# Side-chain replacements in a minibinder against very short patch repair endonuclease

The target was a bacterial very short patch repair endonuclease.

Target sequence: MADKLSREQRSALMGRVRQRDTAPELALRSALHRRGLRFRKNVKGLPGSPDIVFTRIKVAVFVDGNFWHGYDFDAWKDRLQPFWRAKIERNIERDRQNGTDLEELGWQVVRIWEKDIKKRLDEVAEEVAAVVELRRGR

Starting binder sequence: MKLSKKEAKYYIRILKSQISELKKDIDDNKYSDDSYEIIMELFSKIVKIEKKTEDKKDKKKFDKLFNKLQNILAKLYNKMQKQ

Structure prediction before any mutation:
């Protein structure tokens, strides 16, 4: 909860140091952990700063907020004022570029919408687990 | 499938209520990143329902709701930008 007494809480609203560990991120991490998967969270130094990282096998997982990353954006973008449309379009392109950069470094990239975590957490967790098992090569 | 005039009026009333509740929450500083999700869903609903609406006056009401929601988005963004 941000308030005026906390400089970190106010700054966090703006491209936030602490925008990680959202409720969908925590739910997904818990579901993966219950499936016996071990990962690092909030890893710095990788393109796009993935939310969940399987370092040894090079799997990077992004949990995307629906609004700023443009879930179903074609459905609502045309009436949007140019200022907002441009911001979301830039985020979409940056997501694509970060994915390409990670793939060039040998990473497999998984992007998951927060909406999908909220709707079908177990299915999402199984999809991630399947990617991890495939990358283990076994 | 096109909406009847009664169905369009019903959705306009529901959307007005949802947008008003969102505005009140934001004005009362009861917001978070989840507030953007609510805004996105409302944008999508307005567009989807307006496409199914034939009556020109009702289409104008959906357009007005969309613009009101954009003003709410601007307010939320400005509040979340402050340090």
């Amino acid at each position: 909860m941000a308030d005026k007494l906390s400089r970190e809480q106010r700054s966090a609203l703006m491209g936030r140091v602490r925008q990680r560990d959202t409720a969908p991120e925590l739910a997904l991490r818990s579901a993966l952990h219950r499936r016996g998967l071990r990962f690092r969270k909030n890893v710095k130094g990788l393109p796009g700063s993935p939310d969940i990282v399987f370092t040894r096998i090079k799997v990077a997982v992004f949990v995307d907020g629906n609004f700023w990353h443009g879930y179903d954006f074609d459905a609502w973008k045309d009436r949007l004022q140019p200022f907002w449309r441009a911001k979301i379009e830039r985020n979409i392109e940056r997501d694509r570029q970060n994915g390409t950069d990670l793939e060039e470094l040998g990473w497999q990239v998984v992007r998951i919408w927060e909406k999908d975590i909220k709707k079908r957490l177990d299915e999402v967790a199984e999809e991630v687990a399947a990617v991890v098992e495939l990358r283990r090569g076994r | 499938m096109k909406l009847s005039k009664k169905e369009a009026k019903y959705y306009i009333r529901i959307l007005k209520s949802q947008i008003s509740e969102l505005k009140k929450d934001i004005d009362d500083n009861k917001y978070s990143d989840d507030s953007y999700e609510i805004i996105m869903e409302l944008f999508s609903k307005i567009v989807k329902i307006e496409k199914k609406t034939e009556d020109k006056k009702d289409k104008k009401k959906f357009d007005k709701l969309f613009n009101k929601l954009q003003n709410i988005l601007a307010k939320l963004y400005n509040k979340m930008q402050k340090q």

Nothing here rests on binding measurements; all structures and effects were predicted.

1. Applied to the template (the best binder so far, here the starting design), the replacements D33->Q and S44->Y were predicted to be binding-neutral. Both lay in helix 2. Binder S44 had only grazed target W76, whereas tyrosine hydrogen-bonded to target D72 and packed against D72 and A75. Q33 remained peripheral, brushing target Q19 and W68. The added contacts brought no net benefit, and the template was retained.

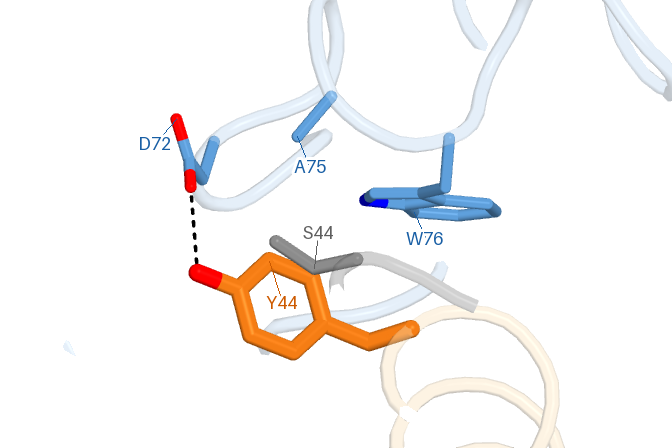
S44->Y beside target D72, A75 and W76, with the old side chain gray, the new one orange and target residues blue. These views use one predicted model apiece and draw its polar contacts as dashes; the description keeps to bonds found in a majority of the models.

2. The computed verdict on Y31->W with K82->T was essentially unchanged binding. In a binder loop, the larger tryptophan reached target R16, where tyrosine had made no lasting contact. Position 82, in helix 3, engaged the target with neither side chain. Binder V47 lost its packing on target W76, perhaps offsetting any gain. Neither replacement was kept.

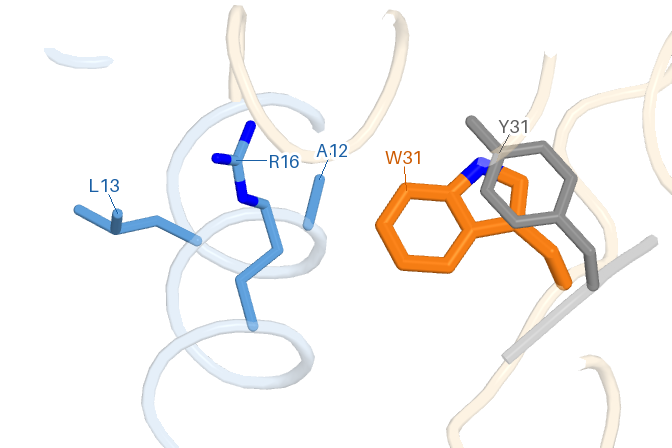
Y31->W with target A12, L13 and R16.

3. If tested, Y36->I with Q70->T would be expected to fall far behind the template. Binder Y36, in helix 2, had packed against target F67 and W68. Binder Q70, in helix 3, had rested on target L80 and Q81 and hydrogen-bonded to the backbone of R79 and Q81. The variant could not be placed reliably on the target and was discarded. Its shorter, beta-branched side chains may have lacked the necessary reach, although either replacement could have been responsible.

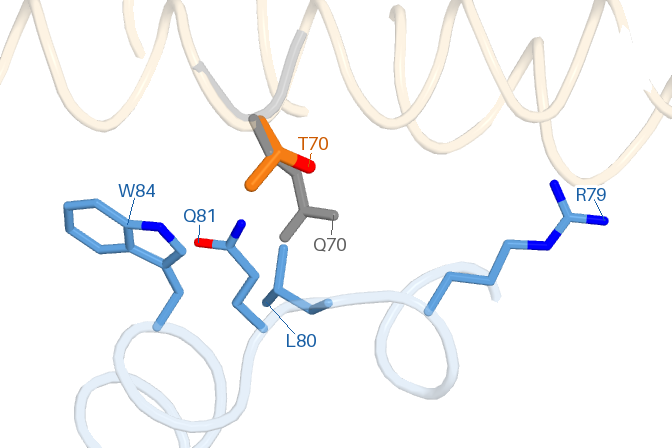
Q70->T laid onto the template's pose, with target R79, L80, Q81 and W84.

4. What E37->N with F43->L did to predicted binding was improve it. In helix 2, binder E37 had packed against and hydrogen-bonded to target N66. Asparagine kept the packing and formed hydrogen bonds to the backbone of target N66 and F67 and to E114. A neutral amide, able to donate hydrogen bonds, plausibly suited this acidic neighbor better than a carboxylate. Binder F43 had touched target F67, W76 and L80, while leucine kept only W76. As the binder shifted, its S44 packed on target W76 and its K48 paired with target D72, while its E41 lost a salt bridge to target K115. Both replacements entered the template.

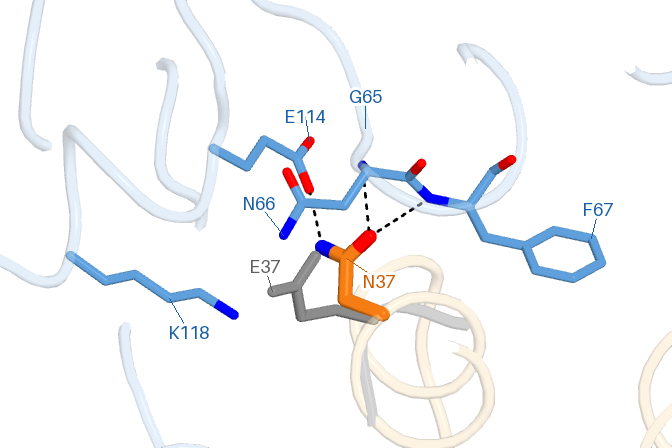
E37->N with target N66, F67, E114 and K118, the old binder laid onto the new pose.

5. In the models, D34->G with Y77->R seemed to diminish affinity severely. Glycine removed binder D34's salt bridge to target K118, along with its proximity to the like-charged E114, and may have loosened helix 2. In helix 3, binder Y77 had packed against target W68, F83, W84 and K87 and hydrogen-bonded to K87. Arginine retained only F83 and W84 in a shifted pose. A flexible cation was probably a poor substitute for a ring among aromatic residues and a lysine. The template stood.

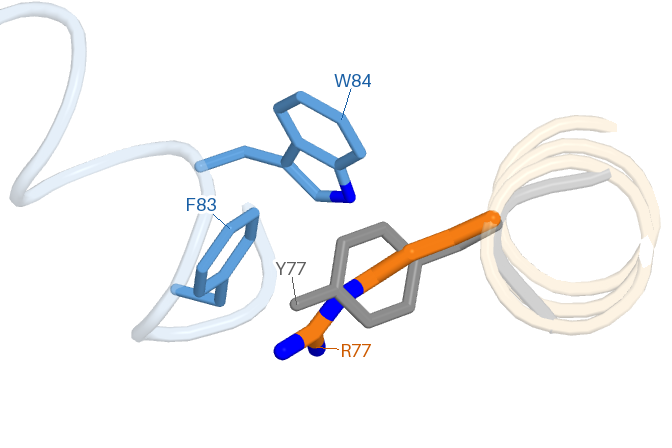
Y77->R with target F83 and W84, the old binder laid onto the new pose.

6. The predicted effect of V47->Y with Q70->M was strongly detrimental. The binder adopted a different pose, in which Y47 of helix 2 touched target F67 as well as valine's former partner, W76. Methionine could not reproduce the hydrogen bonds from binder Q70 to the target backbone and lay against target W68 and W84 instead. Added bulk at 47, the missing amide at 70, or both may have displaced the binder. The pair was dropped.

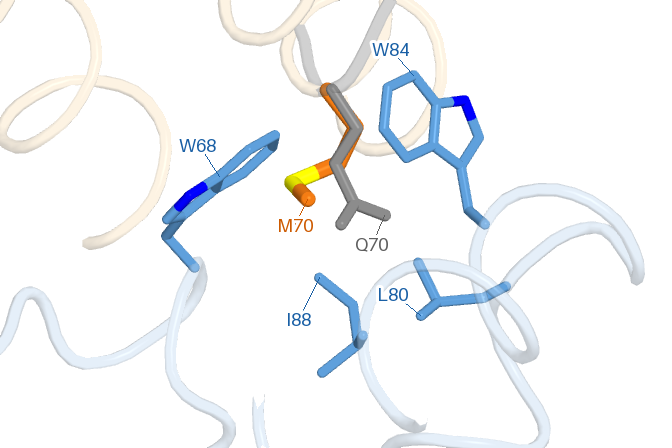
Q70->M with target W68, L80, W84 and I88, the old binder laid onto the new pose.

7. Applied to the template, L15->F with L43->E was predicted to disfavor binding heavily. Position 15, in helix 1, had no persistent target contact before or after. Glutamate at 43 gave up leucine's packing on target W76, the pose shifted, and binder Q70 lost its hydrogen bond to the target R79 backbone. A charge facing a hydrophobic surface was the likelier cause, though F15 could have disturbed the binder's fold. Neither was retained.

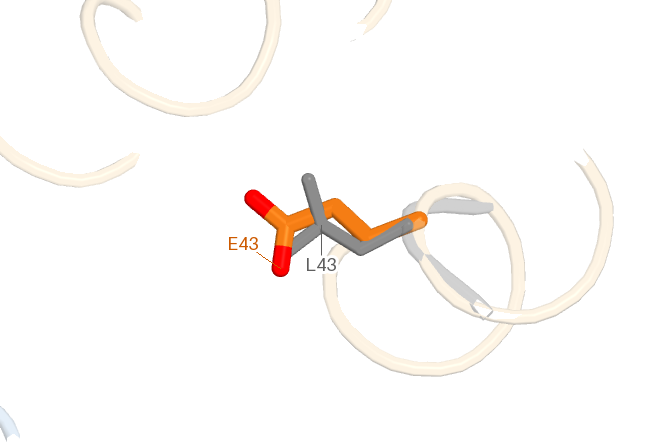
L43->E, with the old binder laid onto the new pose and no target residue near enough to draw.

8. The verdict on E21->L with I38->L was little change in modelled binding. These positions, in helices 1 and 2 respectively, made no sustained contact with the target in either design. The pose moved, but the new leucines supplied no binding surface, and the template stayed as it was.

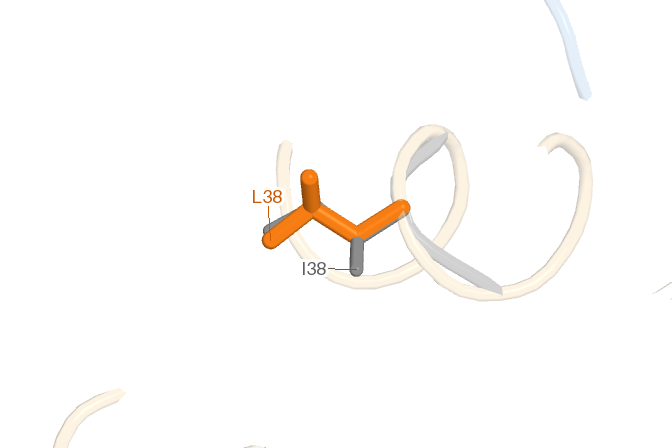
I38->L, with the old binder laid onto the new pose and no target residue within drawing range.

9. The D63->Y, Q70->L variant would be expected to finish well behind the template if tested. These helix 3 replacements removed both the carboxylate that paired with target R79 and the amide that bonded to the backbone of target R79 and Q81. No dependable binding arrangement emerged, suggesting that hydrophobic bulk could not stand in for these polar groups. The variant was set aside.

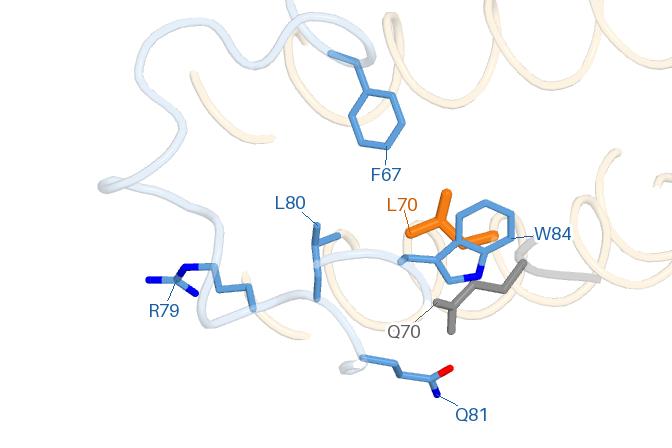
Q70->L with target F67, R79, L80, Q81 and W84.

10. What D63->Y with Q70->M did to computed binding was reduce it sharply. Methionine is closer to glutamine in shape than leucine is, yet it also lacks the amide, and the binder's placement was again uncertain. Every variant lacking Q70 had now fared badly, which implicated that residue, although each carried a second replacement. The template was unchanged.

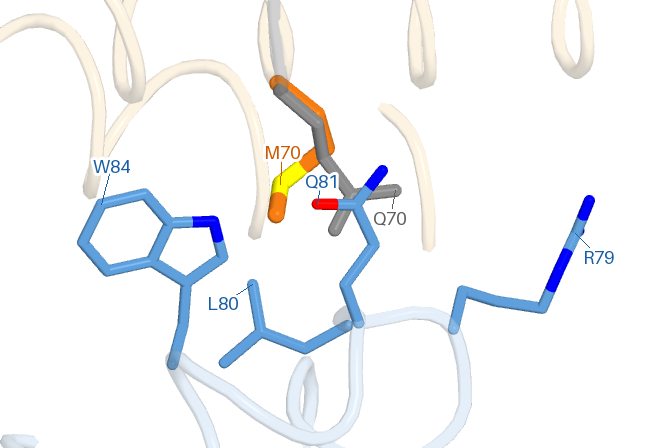
Q70->M laid onto the template's pose, with target R79, L80, Q81 and W84.

11. L42->F with K48->R seemed to leave predicted affinity intact. Neither leucine nor phenylalanine at position 42 of helix 2 held a steady target contact. In the shifted pose, arginine did not maintain binder K48's salt bridge to target D72, and binder S44 came away from target W76. Those contacts therefore appeared dispensable, but the pair offered no advantage and was not adopted.

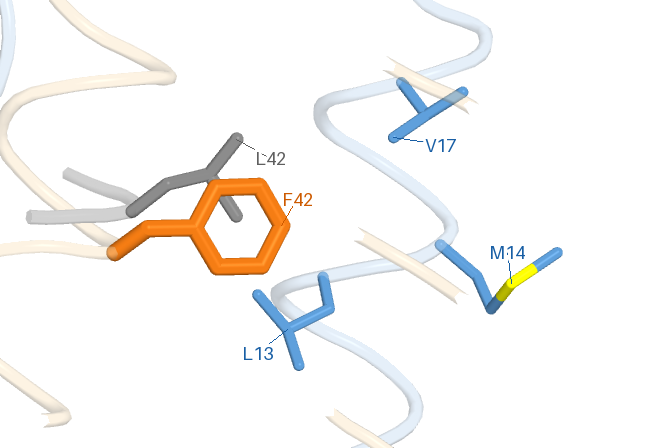
L42->F with target L13, M14 and V17.

12. The effect of M40->G with E50->Q on modelled binding was favorable. In helix 2, binder M40 had packed against target F67, Y71 and W76, whereas glycine only skimmed F67 and W76. Q50 exchanged a salt bridge with target R79 for a hydrogen bond, while binder D63 still paired with that arginine. With the accompanying shift, binder S44 gained a hydrogen bond to target D72 and binder Q70 lost its bond to the target R79 backbone. The contacts did not readily explain the gain; removing methionine may have let the helix settle better. Both replacements joined the template.

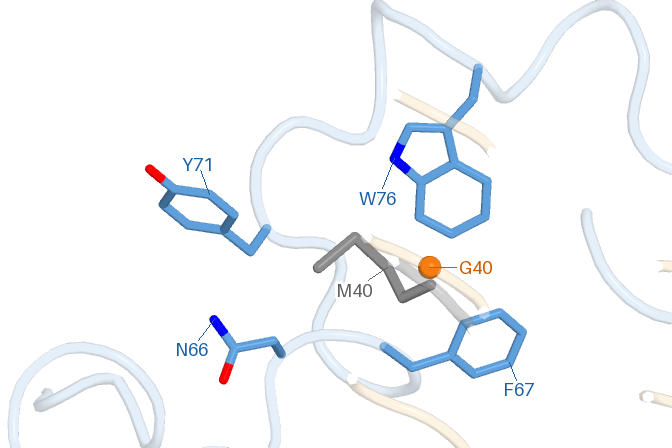
M40->G with target N66, F67, Y71 and W76.

13. Applied to this new template, S4->T with L43->F was computed to be binding-neutral. Loop position 4 stayed clear of the target. The restored phenylalanine again reached target F67 and L80 in addition to W76, with a shift in pose. Either hydrophobic residue thus seemed adequate at 43, hinting that N37 had driven the gain in variant 4, although the background now differed. The template kept S4 and L43.

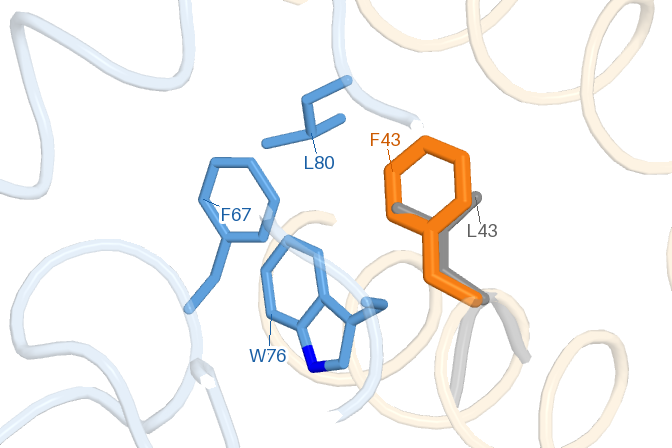
L43->F with target F67, W76 and L80, the old binder laid onto the new pose.

14. The verdict on D34->E with G40->D was reduced predicted binding. Binder E34 preserved the salt bridge to target K118 and added packing there, still close to target E114. D40 pressed against target N66 and F67, filling space that glycine had left. The binder shifted, bringing its I39 and L43 onto target F67, but its N37 lost the hydrogen bond to that residue's backbone. A carboxylate against an aromatic ring may have outweighed the extra packing. Neither replacement was carried forward.

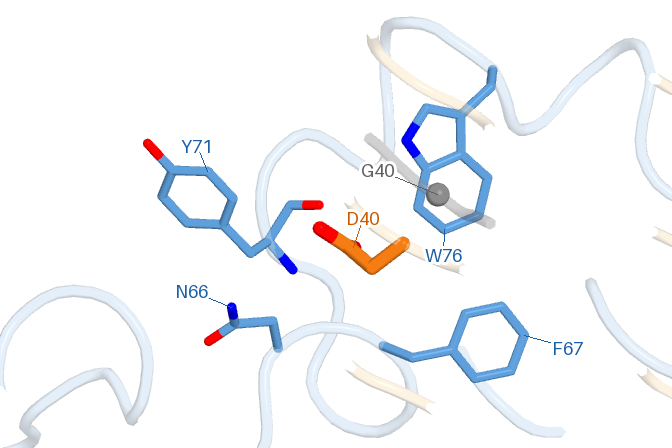
G40->D with target N66, F67, Y71 and W76.

15. If tested, N37->I with D63->E should come out behind the template, according to the prediction. Isoleucine packed against target N66, E114 and K115 and bonded to N66 through its own backbone, but could not replace asparagine's side-chain hydrogen bonds. E63, despite keeping the negative charge, lost the salt bridge to target R79. In the shifted pose, binder E41 paired with target K119, and binder I39 and L43 met target F67, apparently without making up for the losses. The template was retained.

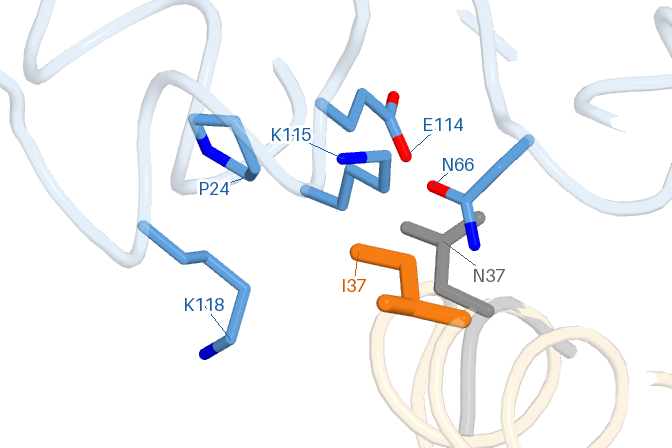
N37->I with target N66, E114, K115 and K118, the old binder laid onto the new pose.

16. What Q50->M with L73->W did to expected binding was weaken it greatly. Methionine packed on target R79 in place of glutamine's hydrogen bond. In helix 3, binder L73 had touched target F67 and W84; tryptophan also reached W68, W76, L80 and I88. Although other contacts formed, binder N37 lost its packing on target N66, and binder Y77 lost its packing on target F83. The large indole may have crowded the hydrophobic patch, but its effect was not isolated. The variant was discarded.

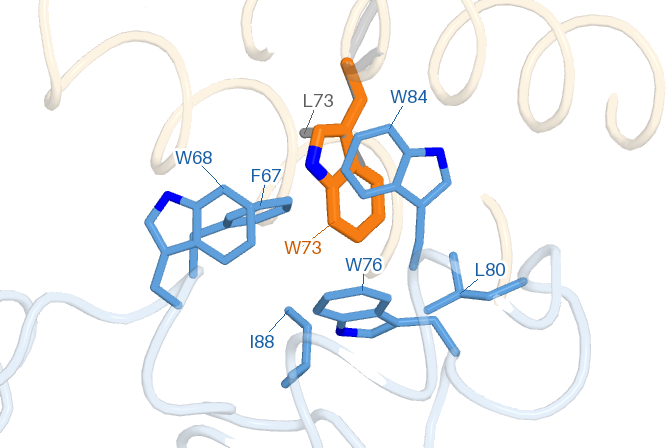
L73->W with target F67, W68, W76, L80, W84 and I88, the old binder laid onto the new pose.

17. Y36->E with K48->L seemed to diminish modelled affinity drastically. Glutamate still touched target W68 and bonded to it through the binder backbone, but lost tyrosine's packing on target F67. Leucine abandoned the salt bridge to target D72, which binder K51 took over. As the pose shifted, binder D34 ceded target K118 to binder E41, and binder N37 lost its bond to the target N66 backbone. Since variant 11 had tolerated losing the K48 bridge, removal of the aromatic ring was the more probable cause. The template remained.

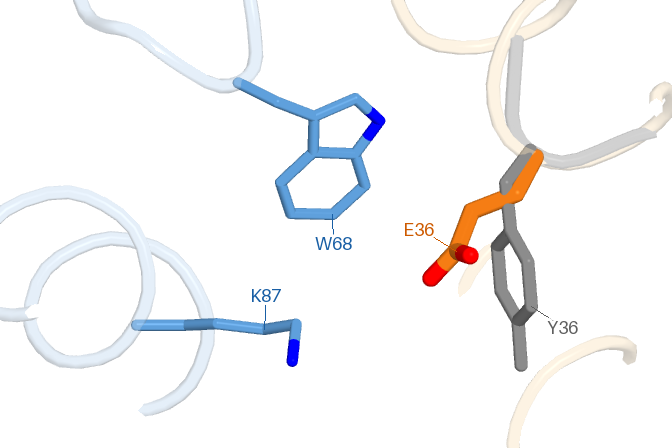
Y36->E with target W68 and K87, the old binder laid onto the new pose.

The best design overall was variant 12, carrying E37->N, M40->G, F43->L and E50->Q. It was predicted to bind better than the starting design, with a confidently modelled interface.

Final binder sequence: MKLSKKEAKYYIRILKSQISELKKDIDDNKYSDDSYNIIGELLSKIVKIQKKTEDKKDKKKFDKLFNKLQNILAKLYNKMQKQ

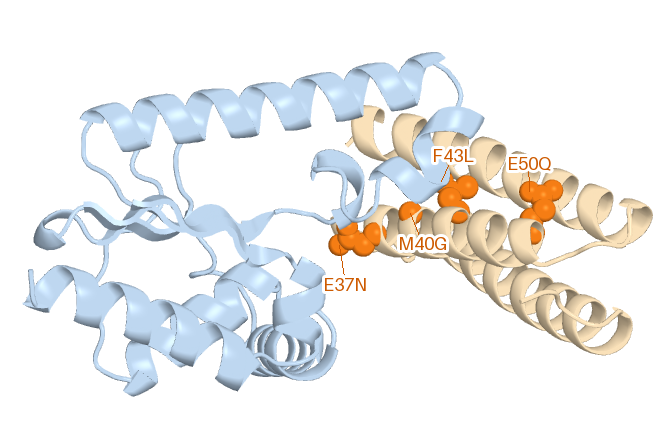
The final complex, with the target pale blue, the binder pale orange and side chains differing from the start as orange spheres.

For this target, the predictions favored binder helices 2 and 3 covering the hydrophobic surface formed by target F67, W68, W76, L80, F83 and W84. The preferred binder residues were tyrosines at 36 and 77, leucine or phenylalanine at 43, and modestly sized hydrophobic side chains at 47 and 73, with glycine at 40. Around this patch, they favored well-placed polar groups: binder N37 against the target N66 and F67 backbone and E114, binder Q70 against the target Q81 backbone, binder D63 and Q50 at target R79, and binder D34 near target K118.

The predictions disfavored charges at binder positions 36, 40, 43 and 77, large rings at 47 and 73, and loss of the amides at 37 and 70. Because replacements came in pairs, each of these preferences remained an inference. Additional contacts alone were a poor guide to predicted binding.